YigI is a bacterial thioesterase that hydrolyses medium- and long-chain acyl-CoA.

Target sequence: MTTDLSDFAHGIFKAQPFSMFLGAELTSVGPGSAEIRISNRPEIQQQHGFVHGGVLSYLADNALTFAGGLALGGDALTAEYKINYIKPAVGDVVIARAQATATTRRQAVCQCSIYVASPEGDERLVAVAQGTIVTAGERPAQED

The site considered here comprised the target's N-terminal helix, the end of a second helix with the strand that follows it, and nearby loops, including the C-terminal tail. The binder was a 67-residue helical miniprotein.

Starting binder sequence: SDEDDVTLEEFRELAKTNKSAAEMVAAAAKRRKADGENLDLEELYYVLMRSRMMRDFFRMVKKRAQQ

The predicted pose of the binder on its target:
């Protein structure tokens, strides 16, 4: 992991008002990978005290898109994804780790696993997701 | 604009001297090779510079190299 790529990706992440509102952090990046963390707190919990499924979905969506964008080398959008909620999310920190698993010229198929970490640092898998990330299609301006 | 944009020659130099730039170029080359294309560095430049995100990344790296 190099400092310049991490700094660049962090700058993009901090420009996302929704991520800042949720208190999410981009904690690791590589060419085609991303890790996003969020500290658990009452404001992101559902009525039984678990982390809300919508927060898990946010983490998957954003982590898949970052991993896909880094894999594609460009501006990218989530075309679709599916999430499977596996276990109630109970713990101190929610961690999403995404990786591009197949890349073509215009799309990346990415996988994301979401964990909760205990105070002792033990991680439990609580959700998995897979999605298709596509290029935004931007090109340099044409000259006449 | 020309003032901020990374030129091909600057890209070639950054790909040799900056670890993050080299990683992004290598990742792009690997993706294209998996798709059956063996692109040279100039071809990779045009592929990467079509992306606003990559233009911004290389501008940042260029700017830091001048400090």
């Amino acid at each position: 992991m190099t400092t310049d790529l991490s700094d660049f990706a962090h700058g993009i992440f901090k420009a996302q008002p929704f991520s800042m509102f949720l208190g999410a952090e981009l904690t690791s990046v590589g060419p085609g990978s991303a890790e996003i963390r969020i500290s658990n707190r009452p404001e992101i919990q559902q009525q039984h005290g678990f982390v809300h499924g919508g927060v898990l979905s946010y983490l998957a969506d954003n982590a898949l898109t970052f991993a896909g964008g880094l894999a594609l080398g460009g501006d990218a959008l989530t075309a679709e994804y599916k999430i499977n909620y596996i276990k109630p999310a109970v713990g101190d920190v929610v961690i999403a780790r995404a990786q591009a698993t197949a890349t073509t010229r215009r799309q990346a198929v990415c996988q994301c696993s979401i964990y909760v970490a205990s105070p002792e640092g033990d991680e439990r898998l609580v959700a998995v997701a897979q999605g298709t990330i596509v290029t935004a299609g931007e090109r340099p301006a044409q000259e006449d | 604009s020309d003032e901020d944009d990374v030129t091909l020659e600057e890209f070639r130099e950054l790909a040799k001297t900056n670890k993050s730039a080299a990683e992004m170029v290598a990742a792009a080359a690997k993706r294209r090779k998996a798709d059956g294309e063996n692109l040279d560095l100039e071809e990779l430049y045009y592929v990467l510079m079509r992306s606003r995100m990559m233009r911004d990344f290389f501008r940042m790296v260029k700017k830091r190299a001048q400090q």

All structures and outcomes below were computed, and none was measured in an experiment.

Initially, Met53, Asp56, Phe57 and Met60 of the binder's fourth helix surrounded target Phe8, while binder Arg64 formed salt bridges with target Asp4 and Asp7. From the binder's second helix, Ser20 and Met24 met target Leu5, and Arg31 hydrogen-bonded to the backbone of target Ala71 and Leu72. Each variant was made by replacing binder residues in the parent, the best design up to that point.

The first variant, Ala27Tyr + Ser51Ala + Arg55Trp, was predicted to bind far better than the starting design and became the parent. Ala27 had only grazed target Pro31, whereas the tyrosine lay against both Pro31 and Ala71. Ala51 gave up the serine's hydrogen bond to target Gly73 but packed there instead. Arg55 had lacked a stable contact, and the tryptophan rested on target Arg139, a pairing that can provide cation–π attraction. Binder Arg31 also gained hydrogen bonds to target Thr103 and Thr104. The added aromatic surface plausibly helped, although the gain could not be assigned to one replacement.

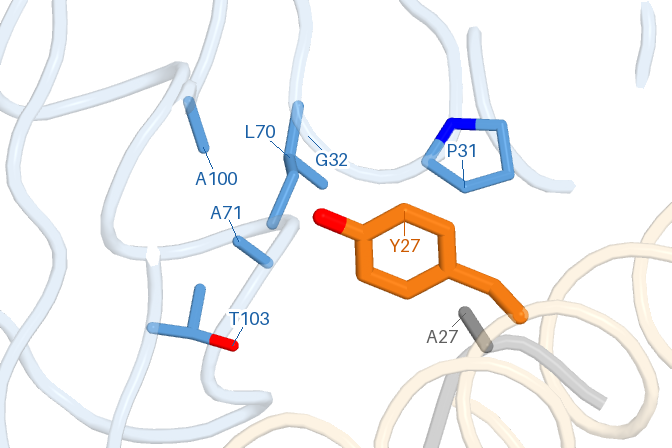
Ala27Tyr near target Pro31 and Ala71, with the old side chain in gray, the new one in orange and target residues in blue. Here and below, any dashes link polar atoms that lie close in one sampled model; the discussion ignores those that don't recur across predictions.

Arg31Ile + Arg50Lys + Met54Ser was much less likely to bind, by the model, and could not be placed reliably on the target. In the parent, Arg31 had hydrogen-bonded to target Ala71, Thr103 and Thr104, which an isoleucine side chain cannot do. Arg50 had paired with target Glu138, and Met54 had lain against target Gly73. Any of these contacts may have suffered.

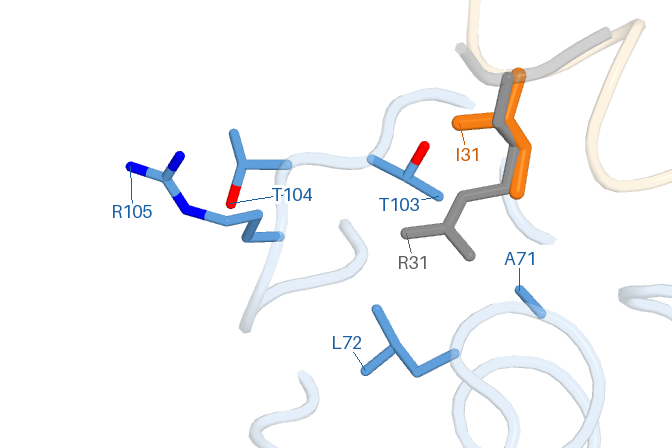
Arg31Ile, overlaid on the parent's pose, near target Ala71, Leu72, Thr103 and Thr104.

Trp55Asp alone was predicted to be strongly deleterious, leaving no dependable model of the complex. An aspartate might seem a natural partner for target Arg139, but it is short and costly to strip of water. The result suggested that the broad face of the tryptophan mattered more here than an opposite charge.

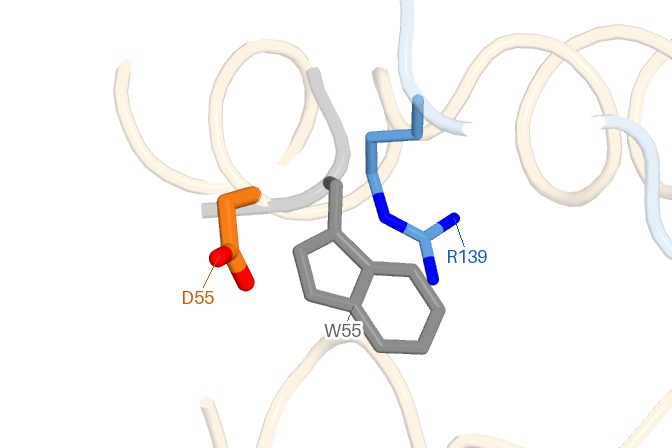
Trp55Asp beside target Arg139, overlaid on the parent's pose.

Predicted affinity decreased sharply with Met24Phe + Met49Phe + Ala51Tyr. Phe24 added target Leu70 to the methionine's contacts, and Tyr51 reached beyond target Gly73 to Gly74, Thr135 and the backbone of Arg105. However, binder residue 49 lost its backbone hydrogen bond to target Arg139, and binder Arg50 its salt bridge to target Glu138. The bulkier side chains may have made new contacts at the cost of dislodging the target's tail.

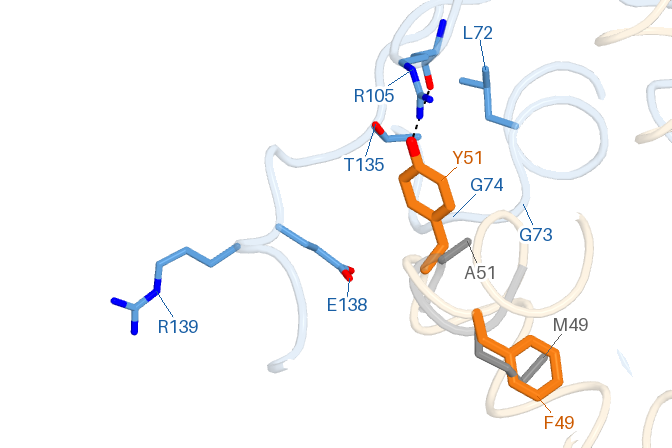
Ala51Tyr and Met49Phe, with target Gly73, Arg105, Thr135, Glu138 and Arg139.

Arg31Asn + Tyr46Phe + Phe57Tyr scored far below the parent. Asn31 touched target Thr103 but made none of the arginine's hydrogen bonds, probably for lack of reach. Binder residue 46 lost a marginal contact with target Gln142, while Tyr57 kept the same partners as the phenylalanine. The salt bridge from binder Arg50 to target Glu138 also disappeared.

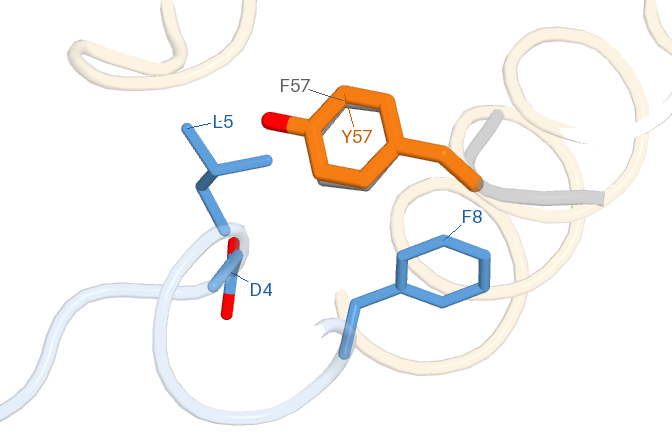
Phe57Tyr among target Asp4, Leu5 and Phe8.

Met60Phe was predicted to bind better and was carried forward. The methionine had touched target Asp4 and Phe8, and the phenylalanine extended this to Asp7, although binder Phe57 and Val61 lost contact with target Asp4. A rigid ring probably covered this face of the target helix more effectively than a flexible chain, and it offered Phe8 an aromatic neighbour.

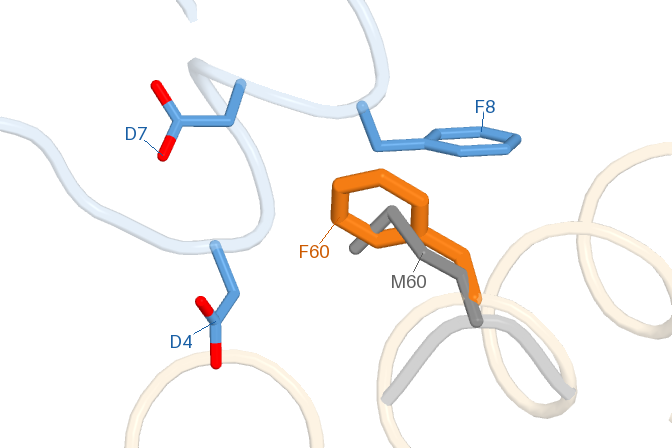
Met60Phe against target Asp4, Asp7 and Phe8.

With Ser20Lys + Glu23Lys + Ala51Pro, binding became far less likely by the model, and no reliable pose emerged. Ser20 had sat against target Asp4 and Leu5, hydrogen-bonding to the latter's backbone, and Glu23 had brushed target Pro31. A lysine may have been too long for the serine's place, or proline may have distorted the binder loop next to target Gly73.

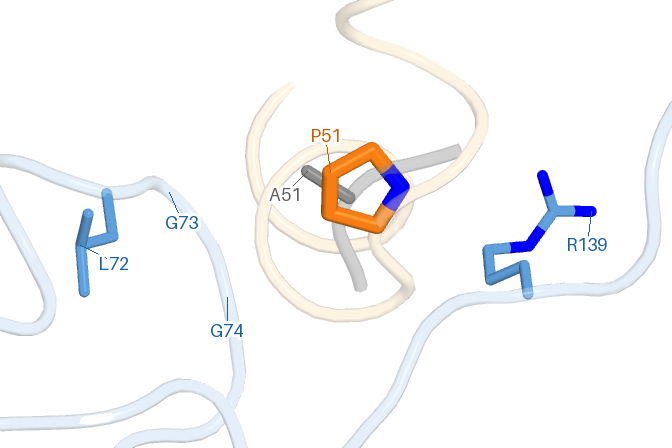
Ala51Pro near target Leu72, Gly73 and Gly74, overlaid on the parent's pose.

Leu8Pro + Asp56Glu increased predicted affinity, and this variant became the new parent. Binder residue 8 made no lasting contact in either form, and Glu56 lay against target Phe8 as the aspartate had. The contacts therefore did not explain the gain, though glutamate generally suits a helix better than aspartate.

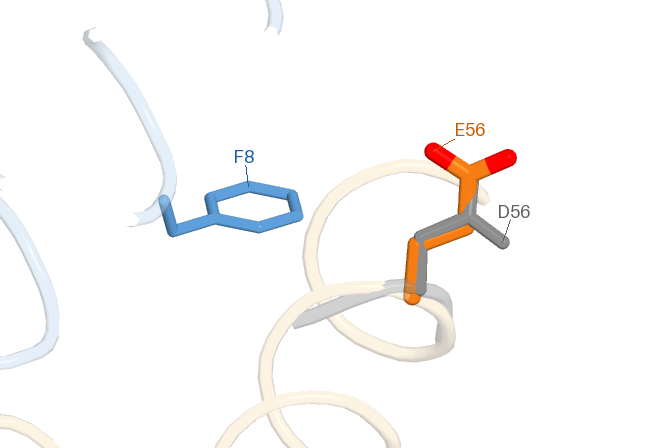
Asp56Glu next to target Phe8.

Met24Tyr + Glu56Asn + Phe57Leu was predicted to bind worse. Tyr24 retained target Leu5 and Pro31 and added packing and a hydrogen bond at Leu70. Asn56 and Leu57 kept their predecessors' partners, but binder Ser20, Arg31 and Arg52 lost packing against the target. Crowding by the tyrosine or poorer coverage by the leucine could have been responsible.

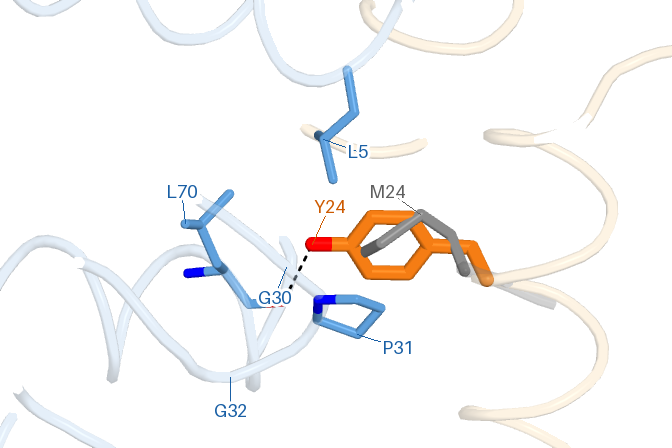
Met24Tyr among target Leu5, Pro31 and Leu70.

Met24Tyr + Arg31Lys + Glu56Gln scored below the parent. Tyr24 again reached target Leu70, and Gln56 stayed on target Phe8. Lys31 preserved the positive charge and the hydrogen bond to target Ala71, but not those to Thr103 and Thr104. Arginine's branched guanidinium group can bridge separate acceptors more readily than lysine's amine, which may account for part of the decrease.

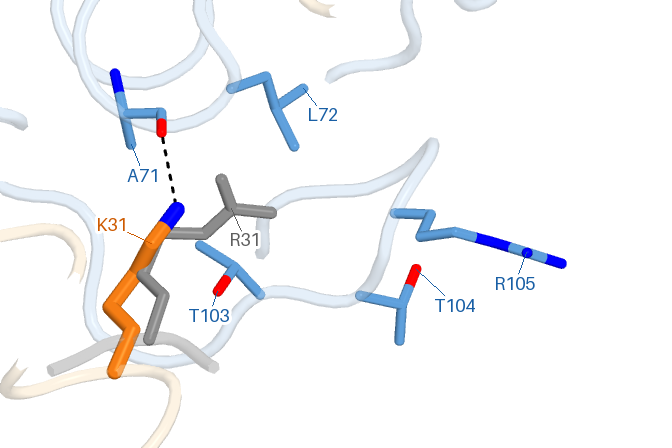
Arg31Lys near target Ala71, Leu72, Thr103 and Thr104.

Val61Leu was predicted to be neutral, so the parent was retained. The longer leucine turned a glancing contact with target Asp4 into a steady one, but a hydrocarbon side chain presumably had little to gain beside an acidic residue.

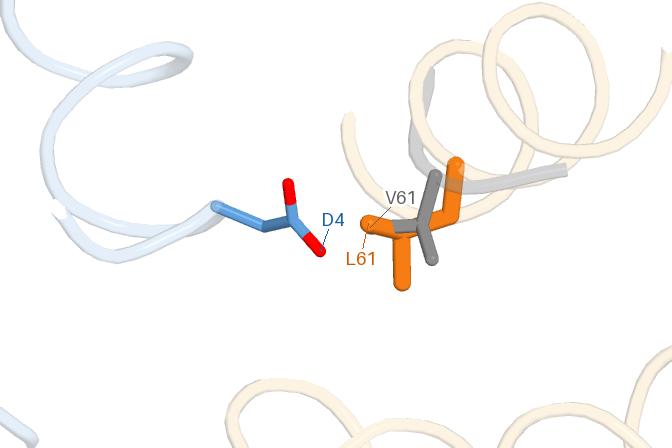
Val61Leu beside target Asp4.

Phe57Asn caused a large decrease in predicted affinity, and the binder no longer had a well-defined position. The phenylalanine had packed against target Leu5 and Phe8. A small polar amide could hardly cover these nonpolar side chains, and this single replacement pointed to residue 57 as a hydrophobic anchor.

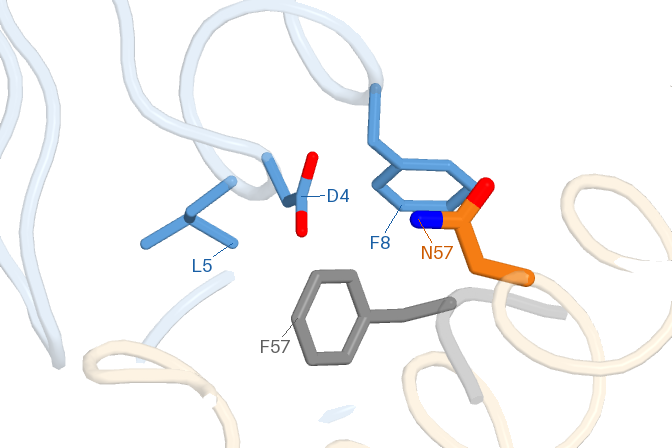
Phe57Asn, overlaid on the parent's pose, with target Asp4, Leu5 and Phe8.

Lys30Gln scored level with the parent and was not kept. Neither side chain made a persistent contact with the target, consistent with a position whose charge mattered little.

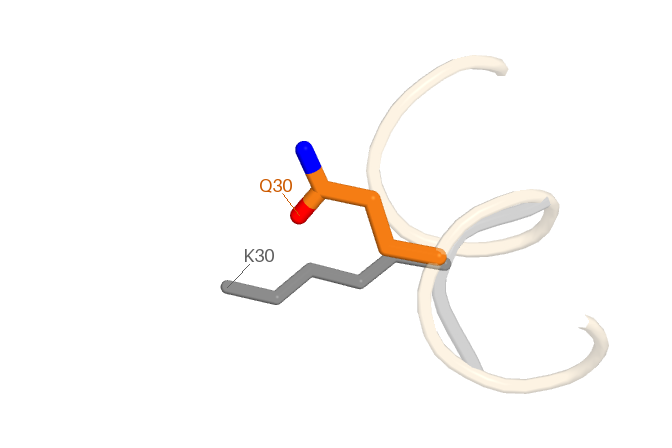
Lys30Gln, with no target residue near enough to be drawn.

Asp5Leu + Ala51Lys + Arg52Lys was predicted to bind much worse and gave no trustworthy pose. Binder Asp5 had been close to the like-charged target Asp144, and Arg52 had packed against target Asp75 and Arg139. Lys51 introduced a long cationic chain where alanine had sat against target Gly73, so crowding or repulsion from target Arg139 was a possible cause.

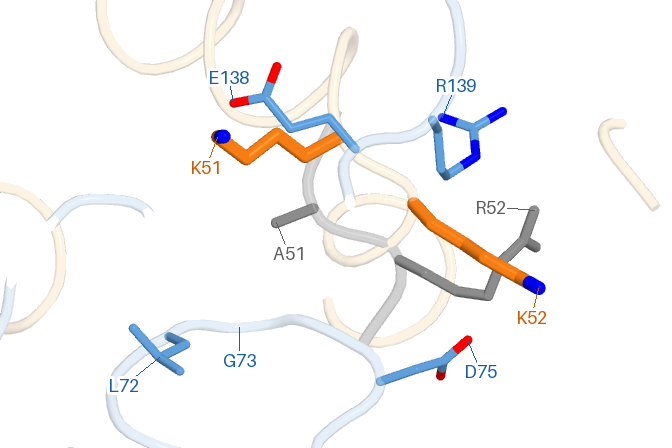
Arg52Lys and Ala51Lys near target Gly73, Asp75 and Arg139, overlaid on the parent's pose.

Arg12Lys + Val61Leu left predicted affinity essentially unchanged, and the parent stayed in place. Binder residue 12 had no stable target contact before or after, and Leu61 again met target Asp4 without evident benefit.

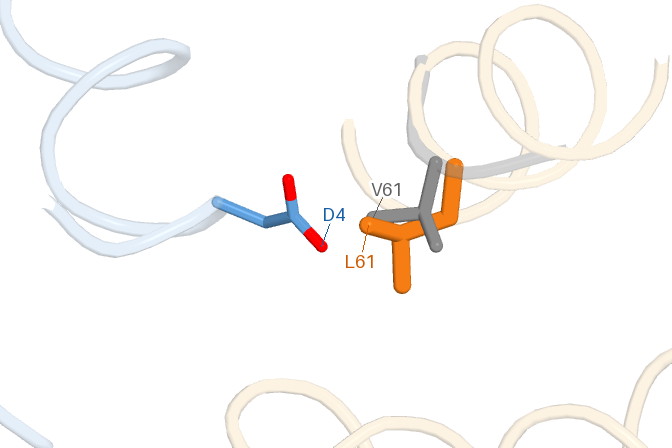
Val61Leu and the neighbouring target Asp4.

Asp5Glu + Lys16Arg was predicted to be highly deleterious. Binder residue 16 remained out of contact, while Glu5 exchanged the aspartate's proximity to target Asp144 for a salt bridge with target Arg139. The binder shifted, however, and its Arg31 lost contact with target Leu72, Thr103 and Thr104. The new ion pair apparently did not compensate for that loss.

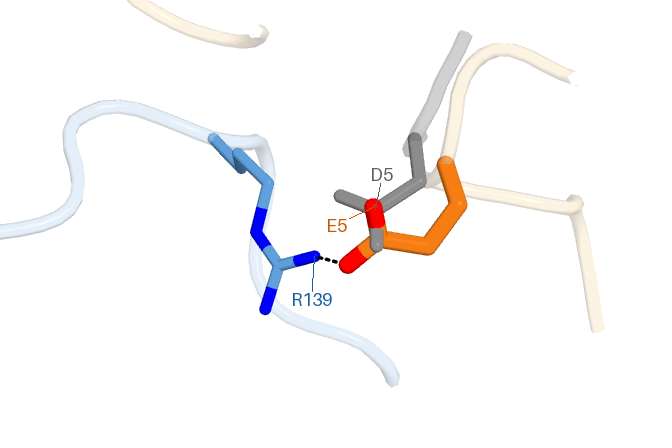
Asp5Glu and target Arg139, with the parent binder overlaid on the variant's pose.

By the model, Arg31Trp + Met49Gln + Phe60Tyr was far less likely to bind, and its placement was uncertain. Tryptophan could not be expected to reproduce the hydrogen bonds of Arg31. The other replacements altered the residue whose backbone held target Arg139 and added a hydroxyl to the ring beside target Phe8, so the cause remained unresolved.

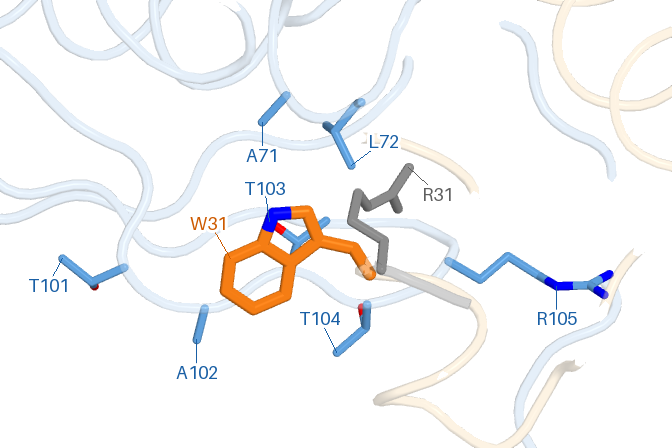
Arg31Trp near target Ala71, Leu72, Thr103 and Thr104.

Trp55Arg + Glu56Asn lowered predicted affinity. Asn56 still touched target Phe8, and Arg55 still lay against target Arg139, but now with a like charge. Binder Met49 and Arg52 lost their contacts with that arginine, and binder Met53 its backbone hydrogen bond to target Gly73. Together with Trp55Asp, this suggested that an aromatic ring suited position 55 better than either charge.

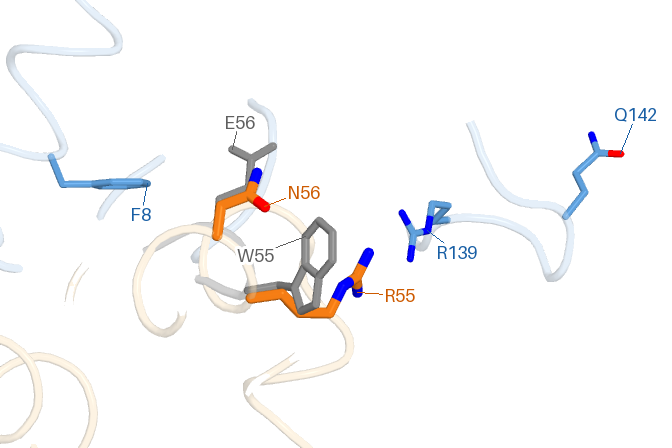
Trp55Arg and Glu56Asn, with target Phe8, Arg139 and Gln142.

Asp5Tyr + Met49Val scored well below the parent, a large loss accompanied by an unreliable pose. Binder Asp5 had lain near target Asp144, and Met49 had bonded to target Arg139 through its backbone. A β-branched valine might have disturbed that helical backbone, but the tyrosine's contribution could not be separated.

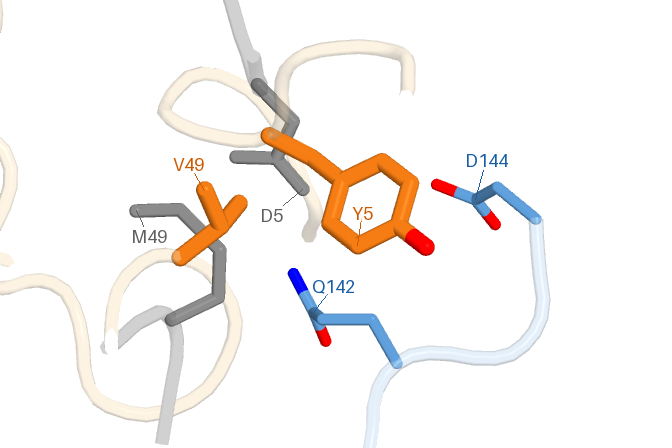
Asp5Tyr and Met49Val near target Gln142 and Asp144, overlaid on the parent's pose.

The best design overall was thus the eighth variant, which carried Leu8Pro + Ala27Tyr + Ser51Ala + Arg55Trp + Asp56Glu + Met60Phe. It was predicted to bind far better than the starting design, and its interface was modelled with confidence.

Final binder sequence: SDEDDVTPEEFRELAKTNKSAAEMVAYAAKRRKADGENLDLEELYYVLMRARMMWEFFRFVKKRAQQ

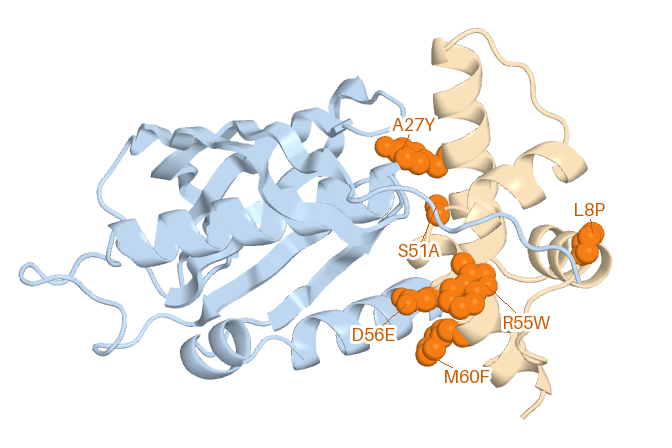
The final complex, with the target in pale blue, the binder in pale orange and side chains that differ from the start as orange spheres.

The predictions favored a binder that covered target Leu5 and Phe8 with nonpolar side chains, particularly phenylalanines at 57 and 60, and that presented tryptophan at 55 to target Arg139. The best design also placed Tyr27 on target Pro31 and Ala71, a small alanine at 51 against target Gly73, and Glu56 beside target Phe8, although these were introduced only in combinations. Its polar framework came from binder Arg31 bridging target Ala71, Thr103 and Thr104, from Arg50 and Arg64 pairing with the target's acidic residues, and from backbone hydrogen bonds to target Gly73 and Arg139.

The predictions disfavored a small polar residue at binder position 57 and a charged one at 55. Every variant that replaced Arg31, Met49 or Asp5, enlarged Ala51 or put a ring at 24 also scored lower, though always alongside other replacements. The changes tried at binder positions 12, 30 and 61 were predicted to be neutral, and new contacts were of little value when they came at the expense of the established ones.